A tryptophan lies among the helices and loops that form this site on the rhodanese-like domain-containing protein from Pseudomaricurvus sp. HS19, with nonpolar side chains and several charged residues nearby. No assay was run, and every structure and effect on binding described here was predicted by a model.

Target sequence: MTFASEQWLPISVLMVLVYAFIWTEGRRGGPKLSIHAATRVINGGEAVVVDLREAKEYKAGHIVDAINLPYNTLKDKVSQLSTYKGKTLILVDKMGQHTGAAGRLLMGAGFSVQRLDGGISEWQNQNLPLVK

Starting minibinder, 63 residues: PPSFREFLGRFAREEARRPGMSREEAIELARERVERFVAEHDDEEERQAALDFLEFYIRFLHA

A model of the two together, with the target as the first chain:
Amino acid sequence: MTFASEQWLPISVLMVLVYAFIWTEGRRGGPKLSIHAATRVINGGEAVVVDLREAKEYKAGHIVDAINLPYNTLKDKVSQLSTYKGKTLILVDKMGQHTGAAGRLLMGAGFSVQRLDGGISEWQNQNLPLVK
Amino acid sequence: PPSFREFLGRFAREEARRPGMSREEAIELARERVERFVAEHDDEEERQAALDFLEFYIRFLHA
């Protein structure tokens, strides 16, 4: 107790900096979008779903009107998204494992990005439909 | 009253029992189910979720 009470200012500053670092790392890929909110955003017509899964997984079932841009090709193919610059990109993958990194890359390129919480797995768990 | 998540699960099971339904029939049935859900709920968030789903489902049927 004595050490903490005598060092309250530097400890408090350190804790704020640690919290801010953890918080910003967790949010650098764009906000997470719940399944319900995703349908609302898609309905609005101002969003495009970008499916980061491999072509085989995309063809087996994807969200209606989603475009496929596999994560491993994203850096080389960002220019293919230029026609969507006025729209929000909703990033999806199988469970959300790559959407943070993809979001950071696309936000750095000037895109507005949101990420589907839980990916295609959660979409299916909630009984929402996919197209082939 | 059932939650929206429970509504979606039931919706999916009832869809599975009626394969081969025309697009128009599927839309009308979905509209009836959503309208019933909305009428049974006072929670604005639950009602809006169901309405957003209906609009999305119609888009899905036209894909």

The binder laid helix 3 across that tryptophan, W123, while helix 1 met the target between E122 and L128. Each trial was made on the template, meaning the best design up to that point, and compared with it.

Following replacement of R to Q at position 5 and A to V at position 63, the complex showed severely impaired predicted binding. Binder R5, in helix 1, had formed a salt bridge with target E122 and rested against Q126, whereas the terminal A63 only grazed target V64 and V131. The variant could not be placed reliably. Losing the charge was a plausible cause, but the replacements were not separated.

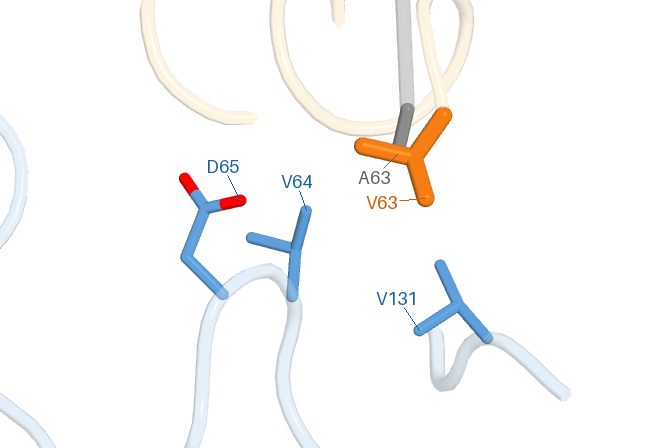
A to V at binder position 63, with the old side chain gray, the new one orange, and target V64, D65 and V131 blue. Only one of the repeated predictions is pictured each time, with dashes for its possible hydrogen bonds; a bond that most other predictions lack is treated as absent in the text.

With Q to Y at position 48 and D to N at position 52, binding was expected to be far poorer. In helix 3, Q48 had only brushed target H36 and R40, but D52 had paired with the charge of R40. An amide cannot form that salt bridge, which may explain why no dependable arrangement emerged, although the bulky tyrosine could also have contributed.

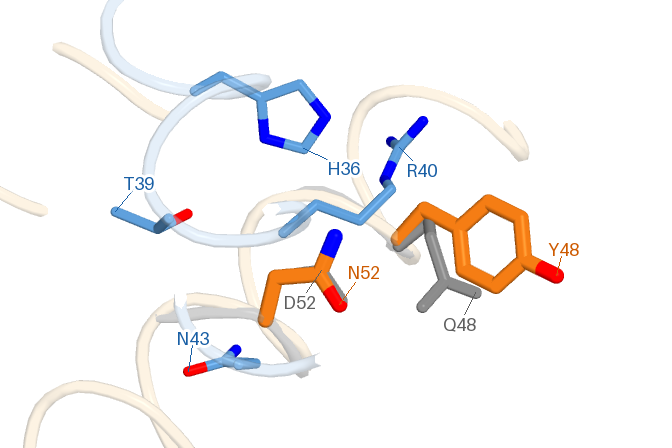
Q to Y at position 48 and D to N at position 52, overlaid on the earlier pose beside target H36, T39, R40 and N43.

The variant with F to L at position 56 was predicted to bind more favorably and became the template. The helix 3 ring had reached target T39, I42, I63, V64, W123 and P129; leucine kept T39 and W123. Binder A63 settled against target V131, while binder R59 left target V64. The smaller side chain perhaps fitted this largely nonpolar patch with less crowding.

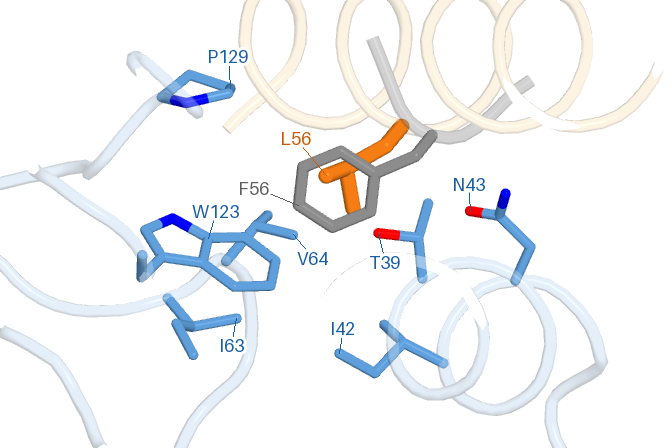
F to L at position 56, among target T39, I42, V64, W123 and P129.

When F to E at position 4 was introduced, the modelled complex was much weaker. The helix 1 phenylalanine had leaned on target H36, and with glutamate the binder found no convincing placement. A charged group probably substituted poorly for the ring's packing.

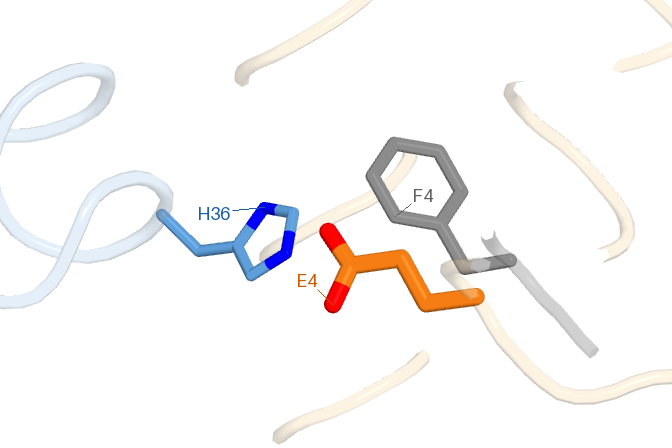
F to E at position 4, beside target H36.

The variant with A to N at position 12, modelled with the target, seemed a far weaker binder. Alanine had sat against target N127, and asparagine hydrogen-bonded to that residue's backbone. However, binder R5 left target E122 and Q126 for the N125 backbone, and binder L8 moved from target L128 to N127. The larger side chain apparently shifted helix 1 at a cost the new bonds could not repay.

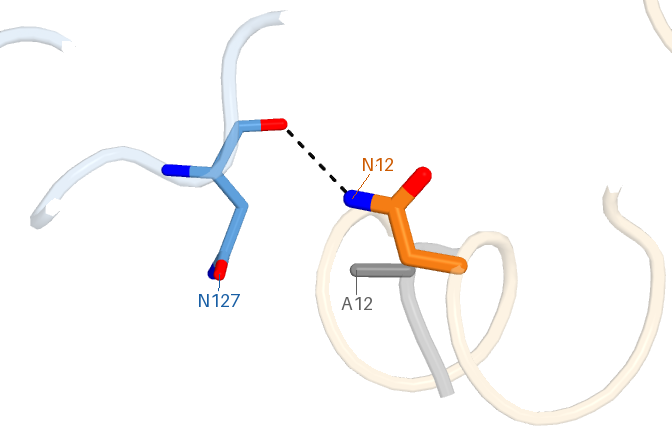
A to N at position 12, beside target N127.

Following E to T at position 55, predicted binding was essentially unchanged, and the template kept glutamate. Both side chains lay against target N43, suggesting that this helix 3 contact did not need a charge.

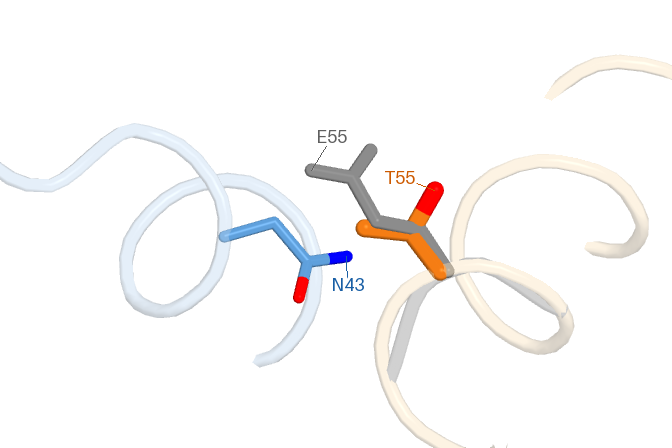
E to T at position 55, beside target N43.

With F to I at position 53, binding was expected to be much poorer. The ring had extended from helix 3 onto target L128, and the variant had no trustworthy bound arrangement. Hydrophobicity alone seemed insufficient, perhaps because the shorter, branched isoleucine could not fill the same space.

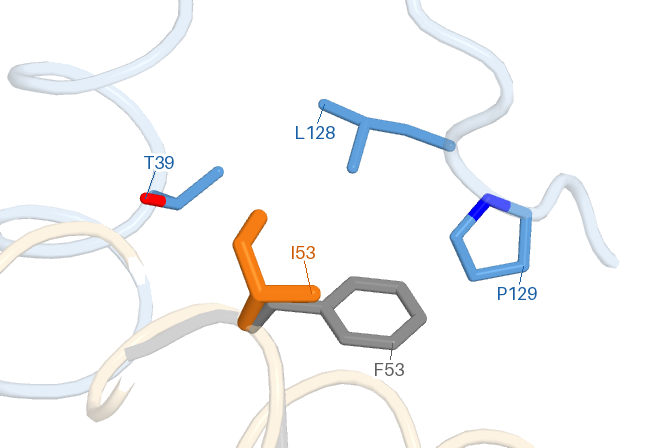
F to I at position 53, with target T39, L128 and P129.

In simulations, the variant with F to V at position 60 showed more favorable predicted binding, and the replacement was carried forward. Near the end of helix 3, phenylalanine had covered target P129, L130 and V131. Valine exchanged L130 for V64, while binder F53 gained target P129 and binder A63 lost target V131. A compact nonpolar group may have let the helix sit more snugly against these loops.

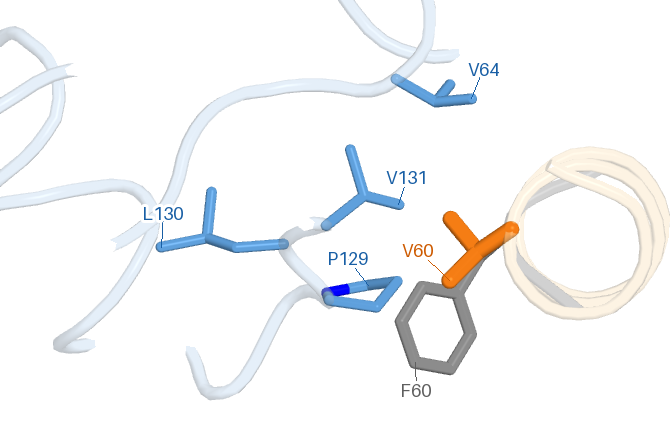
F to V at position 60, with target V64, P129, L130 and V131.

When A to G at position 12 was introduced, the computed complex was weaker. Glycine lost alanine's steady contact with target N127. The missing methyl group probably cost packing, and glycine's flexibility may also have loosened helix 1.

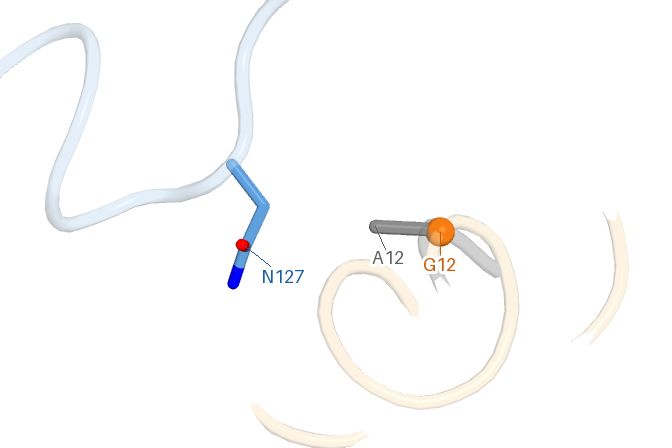
A to G at position 12, beside target N127.

The variant with R to E at position 59 appeared a much weaker binder when modelled. From helix 3, arginine had donated a hydrogen bond to the backbone of target I42 and formed a salt bridge with D65. Glutamate could do neither and would likely repel D65, consistent with the lack of a reliable pose.

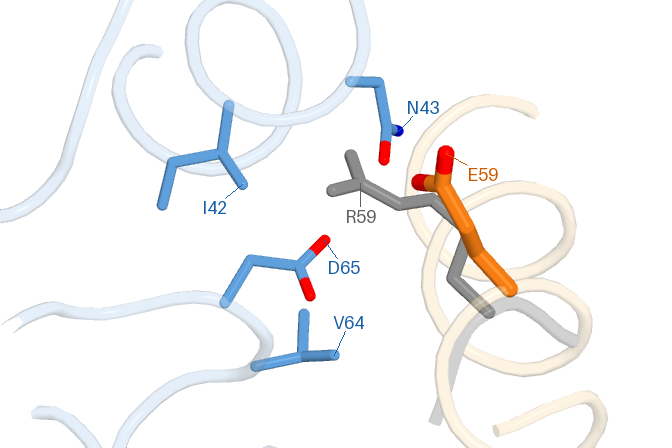
R to E at position 59, overlaid on the earlier pose beside target I42, N43, V64 and D65.

Following R to L at position 5 and L to H at position 8, predicted binding was greatly impaired. Binder L5 still met target Q126 but could not pair with E122. Binder L8 had rested on target L128, whereas histidine only skimmed Q126 through L128. Either loss could have loosened helix 1.

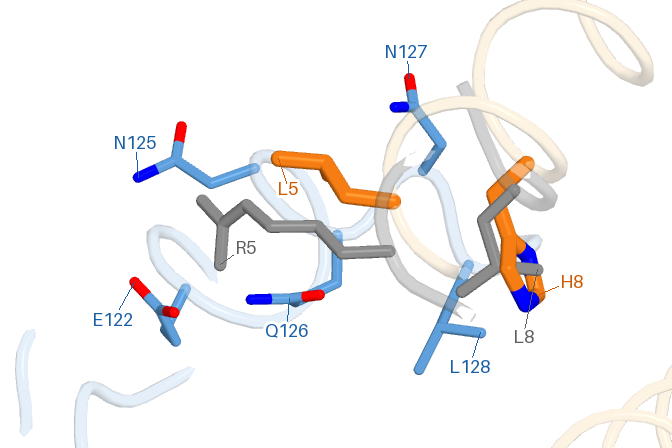
R to L at position 5 and L to H at position 8, with target E122 and N125 through L128.

With F to H at position 4 and A to I at position 49, binding was predicted to be better, and both entered the template. Binder H4 preserved the packing against target H36 and added a hydrogen bond to it. From helix 3, I49 pressed against the same histidine, which alanine had scarcely reached in the preceding template. Binder E45 also gained a salt bridge with target R40, while binder L8 lost target L128. Enclosing H36 from both helices plausibly helped, though this trial could not divide the credit.

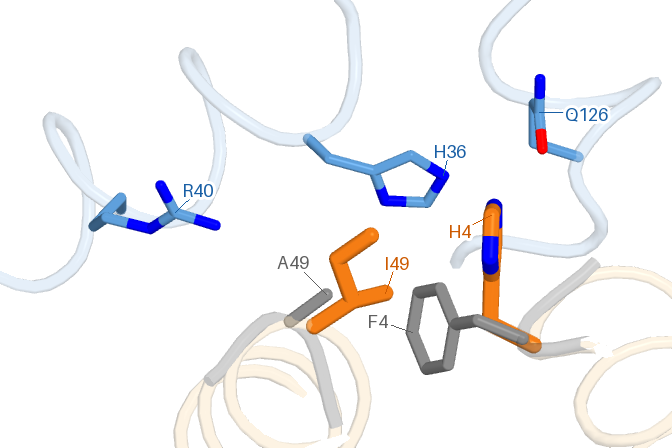
F to H at position 4 and A to I at position 49, with target H36, R40 and Q126.

The variant with Y to E at position 57 was computed to bind far less favorably than the template. This helix 3 tyrosine had made no lasting target contact, yet the variant could not be positioned with confidence. The contacts did not explain the result.

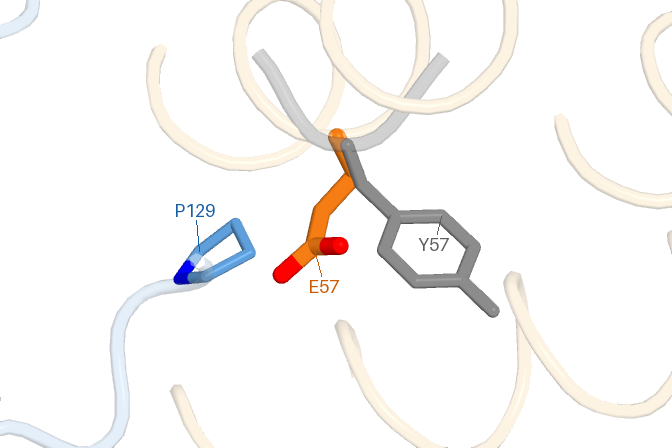
Y to E at position 57, near target P129.

When Y to M at position 57 was introduced, the predicted complex was much weaker. Methionine reached target P129, a contact tyrosine had lacked, but the salt bridge from binder R5 to target E122 disappeared. Tyrosine may therefore have acted indirectly, by supporting the arrangement of the binder's helices.

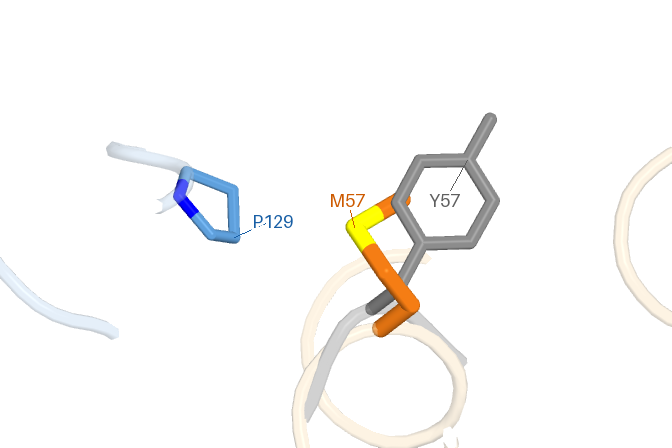
Y to M at position 57, near target P129.

The variant with I to T at position 49, modelled in the complex, seemed a weaker binder. Threonine still touched target H36, but binder R5 lost its pairing with target E122. Because binder H4 was retained, this suggested that the larger, nonpolar isoleucine made a contribution of its own.

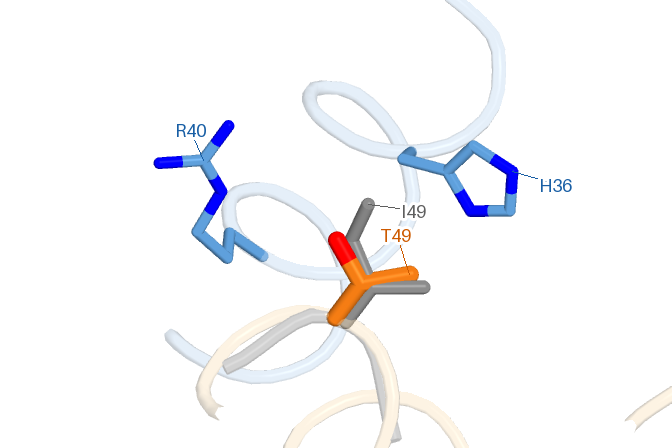
I to T at position 49, with target H36 and R40.

Following G to A at position 9, computed binding was about the same, and glycine stayed. Both residues merely grazed target N127 from helix 1, so the added methyl group apparently had little to engage.

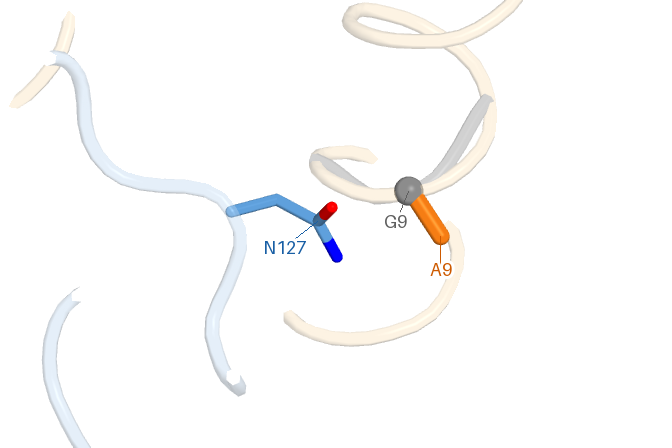
G to A at position 9, near target N127.

With E to H at position 55, binding was expected to be comparable, and the template was retained. Histidine lay against target N43 as glutamate and threonine had, pointing to a tolerant position.

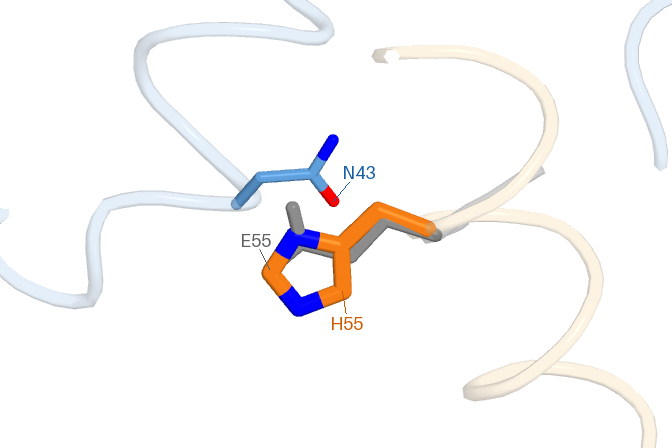
E to H at position 55, beside target N43.

The variant with Y to F at position 57 was predicted to bind much less favorably. Neither ring held a steady target contact, yet binder R5 lost its salt bridge to target E122 and binder A12 left target N127. Every replacement tried here lacked tyrosine's hydroxyl, so that group may have helped hold helix 1 in place, though no partner for it was identified.

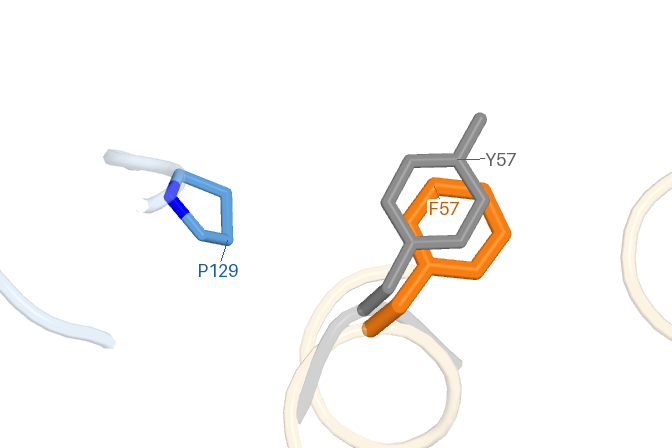
Y to F at position 57, near target P129.

The best design combined F to H at position 4, A to I at position 49, F to L at position 56 and F to V at position 60, and was predicted to bind far better than the start.

Final sequence: PPSHREFLGRFAREEARRPGMSREEAIELARERVERFVAEHDDEEERQIALDFLELYIRVLHA

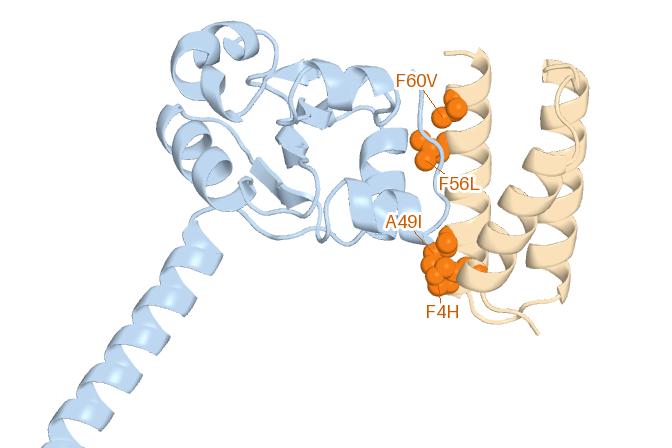
The whole final complex, with the target pale blue, the binder pale orange and side chains that differ from the start as orange spheres.

The predictions favored a nonpolar center on helix 3, with L56 against target T39, W123 and P129, and V60 against target V64, P129 and V131. Both fared better than phenylalanine, whereas position 53, over target L128 and P129, preferred that ring to isoleucine. Target H36 was best served by a hydrogen-bonding histidine at position 4 together with isoleucine at 49.

Around that center, the models favored complementary charges: binder R5 with target E122, binder R59 with target D65, and binder E45 and D52 with target R40. Of these, only R59 was replaced alone, although the R5 bridge vanished in several poorer variants. Alanine suited position 12 against target N127, and tyrosine was preferred at 57 despite its lack of steady contact. Positions 9 and 55 tolerated what was tried. The predictions argued against glutamate at 4 or 59, against glycine or asparagine at 12, and against gaining a local contact at the expense of the hold that helix 1 had on the target.